Designing a minibinder against a bacterial DinB family protein

The target was a bacterial protein of the DinB family, and the binder was an 82-residue minibinder.

Target sequence: MYSNMQEFVEGYGWESGVTASLLDNLTQESLSVKKADGHNTLGELAYHIATAPAMMMREIKWDMPERGWAPTGEVNLEELRANYRADVEAIKAKAATLSEDELNEVHHVFGMMDWQAKQMFGALVCHEIHHRGQLSVLMRQAGLVVPSIYGPNYEETQEYLKQMQQG

Starting binder sequence: GETRVFDHDDDELEELLKYLGDDYEYLKDALDLANDNDDIKIKASLIPQKPGYYALPVFVSYDDDDSNYPFLIMDPIKLDDN

In silico complex, binder last:
């Protein structure tokens, strides 16, 4: 995914900014929406997306808060957004300081895999993008606006098409 | 509790995967294919967080080289029984 840590810091900065914009558009009343029984609610999915960075970096022994992979109670959106942003900044700052030896150090992760630390950065971004796709669909099903991700969103596209028809 | 590790040969794996909702639909086909094809592997780890709450990271690989395999799915689950 990334050739070096500078590319990771810049790329993760972009991706996490997009994810943060989705979290910002959530509402407390929307968090109980789910696709079907047995599926994660919007709140459960948002919590997992927001806390996974800290939990994943803990697998390679970084000193990140132990936030858990899933909520055990009501999700507080203000706290979730703030914690996500703080964790992103901490990850980017530490990633910028890593030596080659630290990147190549092997860790036993998730109870089953031996990874070099450098493998976690691609996994972090891929995991977030995957679940963010799920989040965007469920947000639309809940009646929320999904902001721009890699291009114009639905609302921006409709405005653009309307302008083209006027030309 | 303790972390339990599963692979595609473990009968329990599919029952755990059903807790993954949308991601189960992708993993069901991968699991069936892994049972018929030695080049496809599935591993999962059931990691206790708190009573009744677990992380269930699932990895799917095409060729035995785990060192470069991107992590695909890492969903949390709640189980009714411990």

The site on the target combined helical histidines (His48, His127, His130 and His131) with a hydrophobic surface formed by Met56, Trp69, Phe110, Met112, Met113 and Trp115. Polar residues such as Lys35, Asn40 and Glu44 also lay within it. All structures and effects on binding described here were computed from predicted complexes, and none was measured. Each trial added mutations to the working design, meaning the best design up to that point, and was judged against it.

The first trial, D9E/P57A, was predicted to improve binding. Binder residue 9, in a loop, had no lasting contact with the target as either aspartate or glutamate. Pro57, in the third strand, had rested against the target's Phe110 and Met112, whereas alanine only grazed Met112. Nearby, the binder's Met74 shifted its packing from target His127 to His48 and took over hydrogen bonding to His131 from binder Asp75. Removing a proline may have relaxed the strand, but neither mutation was tested alone. Both entered the working design.

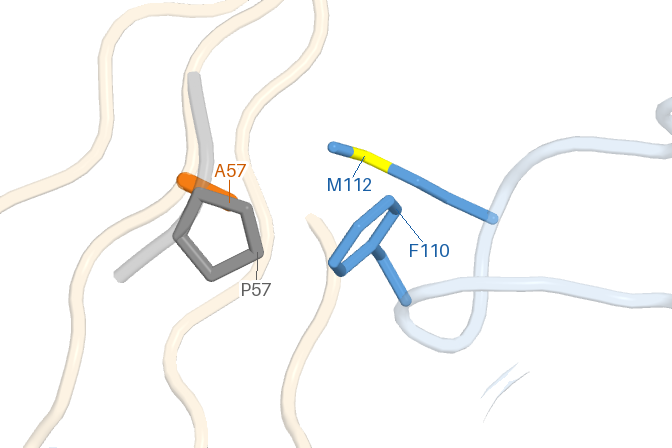
P57A is shown beside the target's Phe110 and Met112, with the old side chain gray, the new one orange and target residues blue. Throughout, dashed lines are the polar contacts of just the one model drawn; some don't hold up in repeat predictions, and the text doesn't count them.

The second trial, D22M/P76A, was predicted to destabilize the complex severely. The binder's loop residue Asp22 had formed a salt bridge with target Lys35. Pro76, in the fourth strand, had lain against target His48 and Ala70 and hydrogen-bonded through its backbone to Asn40. The mutant could not be placed on the target reliably. Losing the charge, the rigid ring or both could have been responsible, and the pair was discarded.

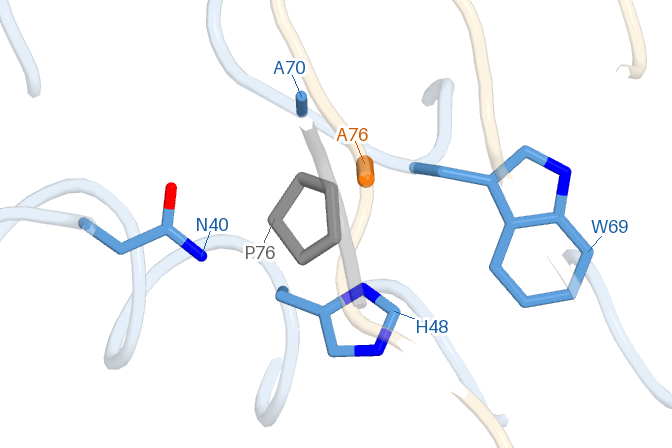
P76A is shown with the target's Asn40, His48, Trp69 and Ala70.

In the third trial, F59W was computed to be essentially neutral. Phe59, in the binder's third strand, had contacted target Met113 and Trp115, and the larger tryptophan kept only Met113. Extra aromatic surface apparently bought nothing here, so phenylalanine stayed.

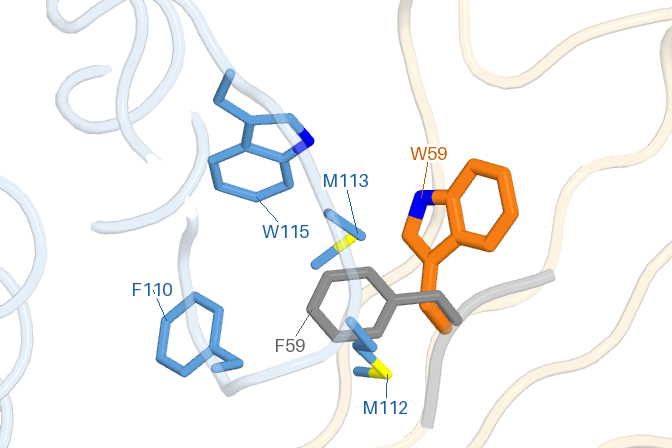
F59W is shown with the target's Phe110, Met112, Met113 and Trp115.

The fourth trial, T3I, was predicted to impair binding. Thr3, in a loop near the binder's N-terminus, had only brushed target Phe110 and Gly111, yet with isoleucine the binding arrangement became uncertain. Such faint contacts did not explain the loss. Threonine was retained.

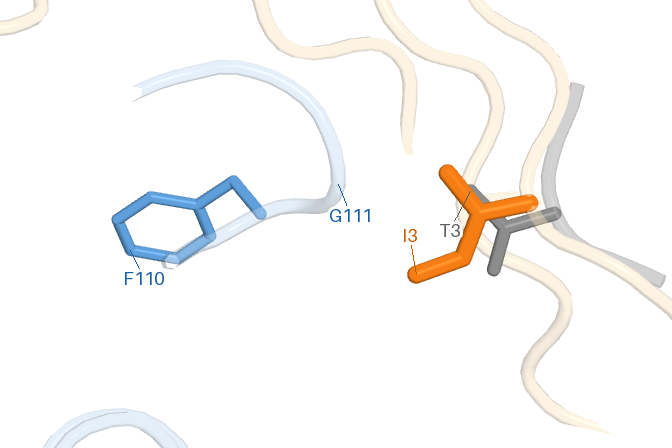
T3I is shown near the target's Phe110 and Gly111.

With A57Y, the fifth trial, the binder was predicted to bind more weakly. Its Ala57 had just reached target Met112, and the tyrosine variant had no dependable docked position. A large aromatic ring probably overfilled a space that had accommodated proline and alanine, so the working design kept Ala57.

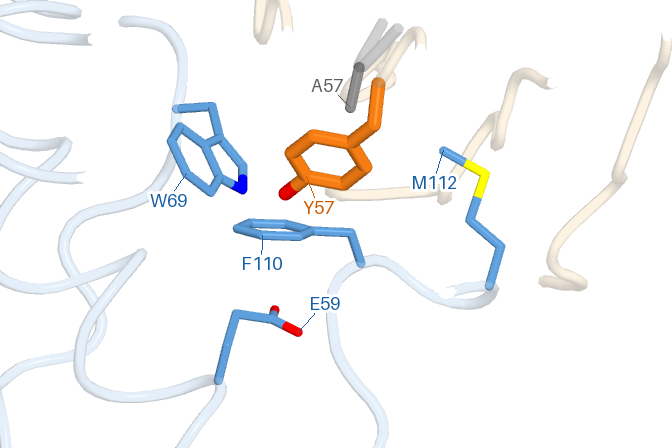
A57Y is shown among the target's Glu59, Trp69, Phe110 and Met112.

The sixth trial, K43M, was predicted to leave binding about the same. Lys43, in the binder's second strand, had skimmed target Met112 and Met113. Methionine settled against Met112, and the binder's Lys78 gained a salt bridge to target Glu44. These added contacts brought no clear benefit, and the mutation was set aside.

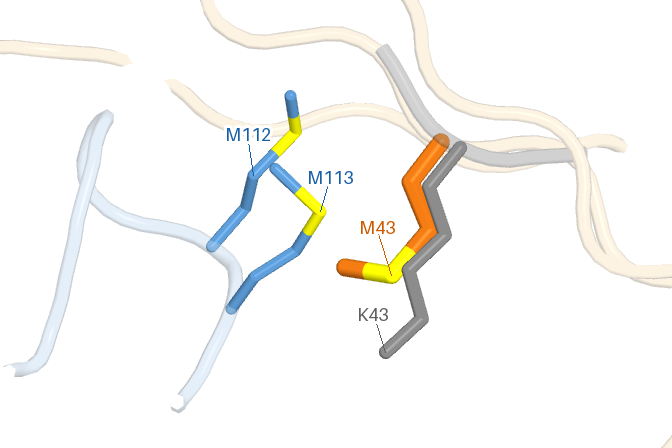
K43M is shown beside the target's Met112 and Met113.

In the seventh trial, M74I was predicted to stabilize the complex greatly. Met74, in the binder's fourth strand, had packed against target His48, Trp69 and Phe110, with backbone hydrogen bonds to His48 and His131. Isoleucine kept all of these, added packing against Met56 and His127, and formed a backbone hydrogen bond to His127. Elsewhere, binder Ala57 met target Phe110, Leu72 met Trp115, and Lys78 paired with Glu44. Isoleucine is hydrophobic, branches at its beta carbon and favors strands, so it plausibly filled the pocket while steadying the backbone against the histidines. M74I joined the working design.

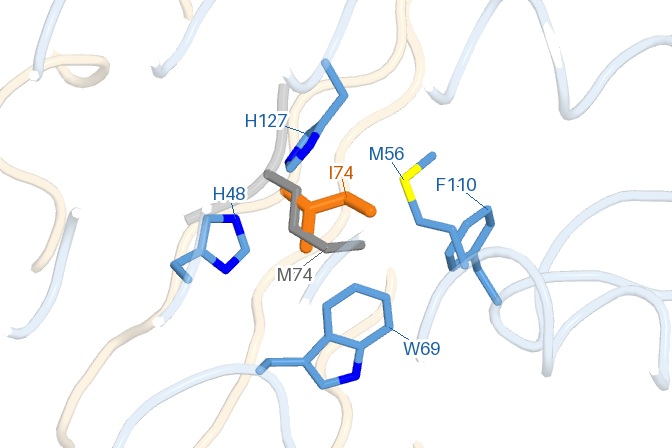
M74I is shown among the target's His48, Met56, Trp69, Phe110 and His127.

The eighth trial, K50E, made no appreciable difference to predicted binding. Both side chains at this position in the binder's second strand lay against target Thr72, suggesting that the contact depended little on charge. Lysine remained.

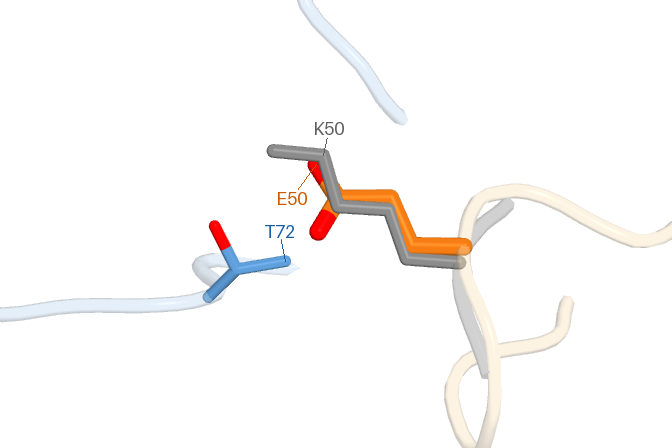
K50E is shown next to the target's Thr72.

The ninth trial, I47T, was computed to be strongly unfavorable. Ile47, in the binder's second strand, had packed against target Phe110, while threonine held no consistent contact. Binder Ala57 also lost Phe110, and the salt bridge from Lys78 to target Glu44 disappeared. Threonine is branched like isoleucine but smaller and polar, so it probably covered the aromatic ring poorly. Ile47 was kept.

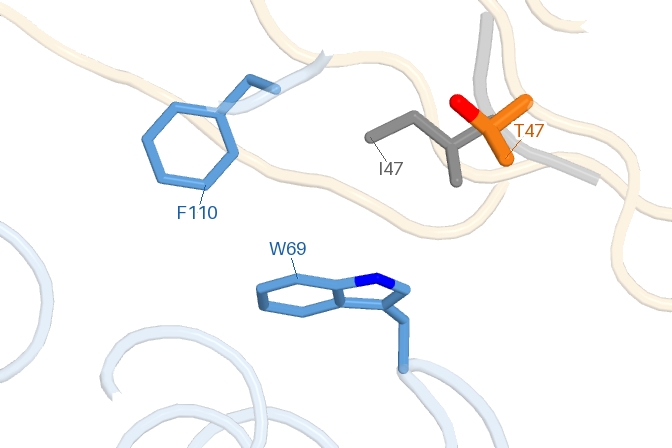
I47T is shown with the target's Trp69 and Phe110.

A57S, the tenth trial, was predicted to impair binding sharply. The binder's Ala57 had sat against target Phe110, but serine made only glancing contact with Phe110 and Met112, and Lys78 again lost its bridge to target Glu44. A hydroxyl is costly to bury without a hydrogen-bond partner. Together with the tyrosine result, this suggested that position 57 suited a small nonpolar residue, and alanine stayed.

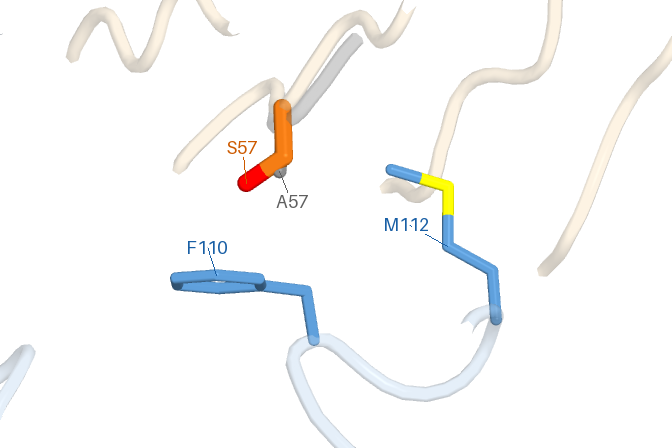
A57S is shown beside the target's Phe110 and Met112.

In the eleventh trial, D75E was predicted to destabilize the complex. Asp75, in the binder's fourth strand, had lightly touched target His131, and the longer glutamate hydrogen-bonded to Asn40 instead. Binder Lys50 gained a hydrogen bond to the backbone of target Thr72, but Ile47 came away from Phe110. The new polar contacts may not have repaid that lost packing, and the mutation was dropped.

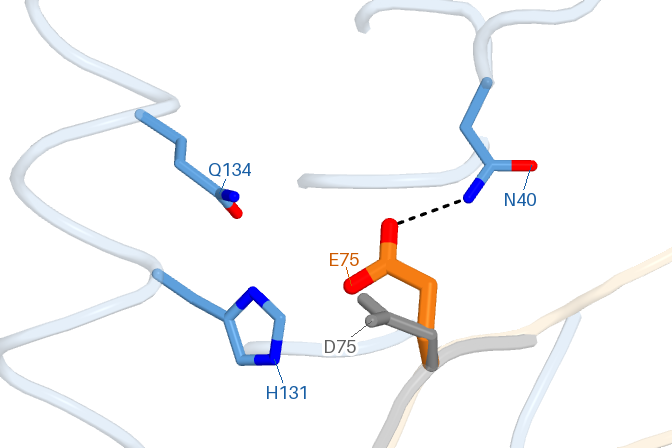
D75E is shown with the target's Asn40, His131 and Gln134.

The twelfth trial, P70Q, was computed to be favorable. Pro70, in the binder's fourth strand, had pressed against target Gly122, Ala123 and Cys126. Glutamine gave up those contacts and only grazed Gln119, while binder Asp23 gained packing against target His130. Proline restricts the backbone and lacks an amide hydrogen, so replacing it may have let the strand sit more naturally despite less local contact. P70Q was carried forward.

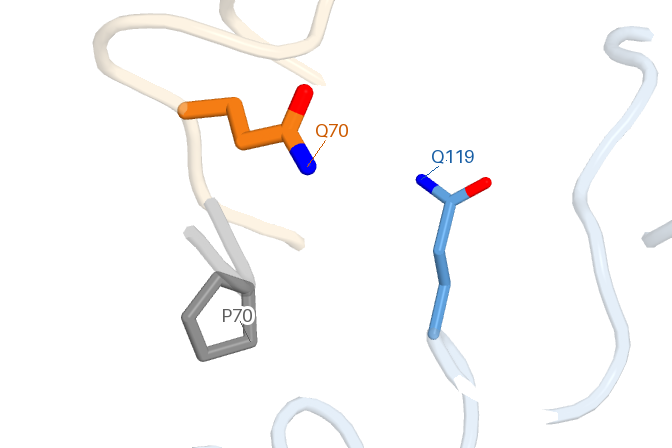
P70Q is shown near the target's Gln119, with the old binder laid onto the new pose.

For D66P, the thirteenth trial, predicted binding was effectively unchanged. The binder's loop residue Asp66 had no persistent target contact, and proline scarcely reached target Gln119. This peripheral loop seemed to tolerate a stiffer backbone without profiting from it, and aspartate remained.

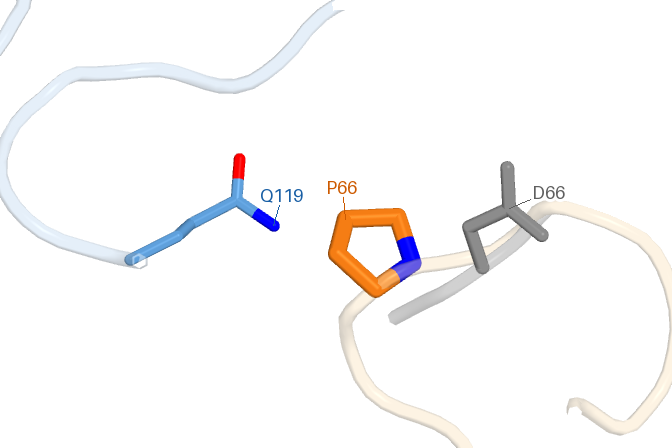
D66P is shown near the target's Gln119.

The fourteenth trial, L33E/K50E, gave a binder predicted to bind far more weakly. Residue 33, in the binder's second helix, had no stable target contact before or after. Glu50 still lay against target Thr72 but lacked the hydrogen bond that Lys50 now made to its backbone. Binder Asp23 left target His130 and Gln134 for Lys35, and binder Tyr24 took its place at His130. Since K50E had been neutral in an earlier design, suspicion fell on L33E, whose charge may have disturbed the helix's packing, although it was not tested alone. Neither was kept.

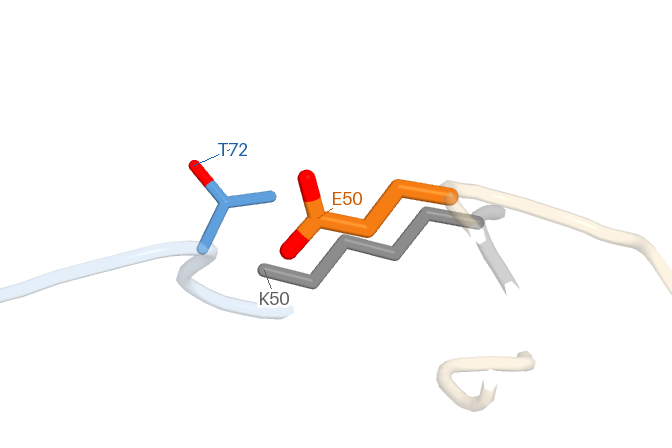
K50E is shown beside the target's Thr72.

In the fifteenth trial, L17I was computed to be highly unfavorable. Neither side chain at this position in the binder's first helix engaged the target steadily. Even so, binder Asp23 moved from target His130 to His39 and Lys35, and Asp22 lost its salt bridge to Lys35. Beta branching suits helices less well than strands, so the effect may have passed through the binder's own fold. Leucine stayed.

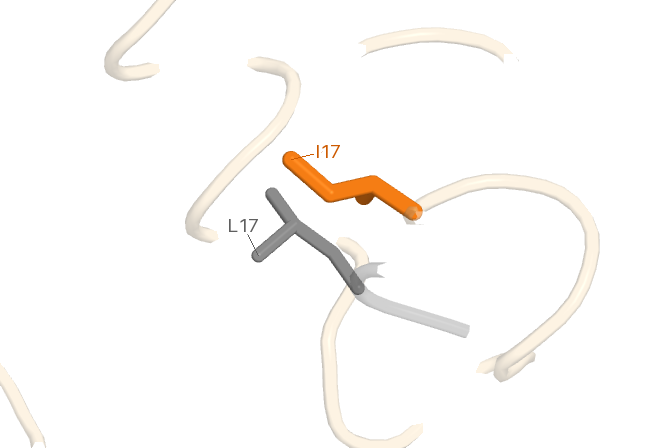
L17I is shown with no target residue close enough to be drawn.

The sixteenth trial, I74T, was predicted to destabilize the complex drastically. The binder's Ile74 had contacted target His48, Met56, Trp69, Phe110 and His127, with its backbone bonded to the histidine cluster. With threonine, no trustworthy binding arrangement emerged. Since methionine had also occupied this pocket, branching alone seemed insufficient without hydrophobic bulk. Isoleucine was retained.

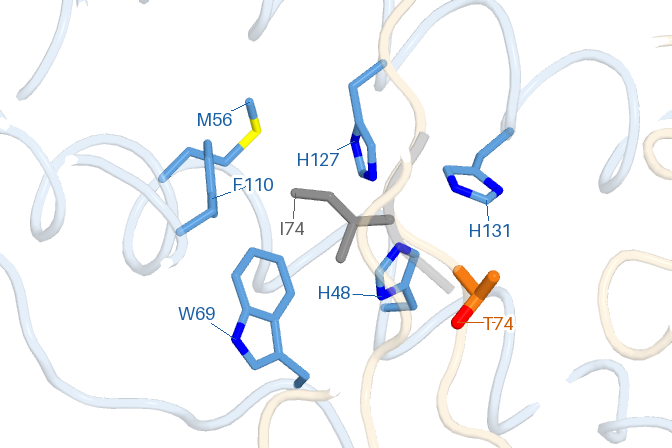
I74T is shown among the target's His48, Met56, Trp69, Phe110, His127 and His131.

The best design overall was therefore the one from the twelfth trial, carrying D9E/P57A/P70Q/M74I. It was predicted to bind much more tightly than the starting binder, and its interface was modelled with confidence.

Final binder sequence: GETRVFDHEDDELEELLKYLGDDYEYLKDALDLANDNDDIKIKASLIPQKPGYYALAVFVSYDDDDSNYQFLIIDPIKLDDN

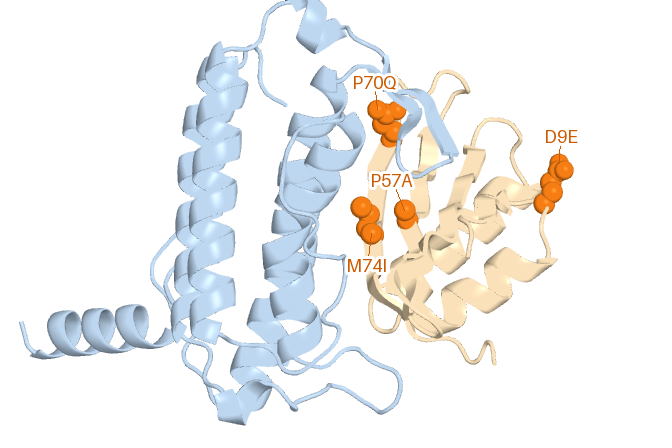
The whole final complex is shown with the target pale blue, the binder pale orange and the side chains that differ from the start as orange spheres.

For this target, the predictions favored a hydrophobic anchor at binder position 74, with isoleucine the best of those tried, and a backbone there able to hydrogen-bond to target His48, His127 and His131. They favored nonpolar cover for target Phe110, from isoleucine at binder position 47 and a small residue such as alanine at 57, and preferred glutamine to proline at 70. Binder Phe59, Leu72 and Pro76 extended the packing. Polar links ran from binder Asp22 to target Lys35, Asp23 to His130 and Gln134, and Lys78 to Glu44, though none was tested in isolation. The predictions argued against small polar residues at binder positions 47, 57 and 74, a bulky ring at 57, a longer acid at 75 and isoleucine at 3. They also favored leaving the binder's helical Leu17, and probably Leu33, alone, even though neither held a steady contact with the target.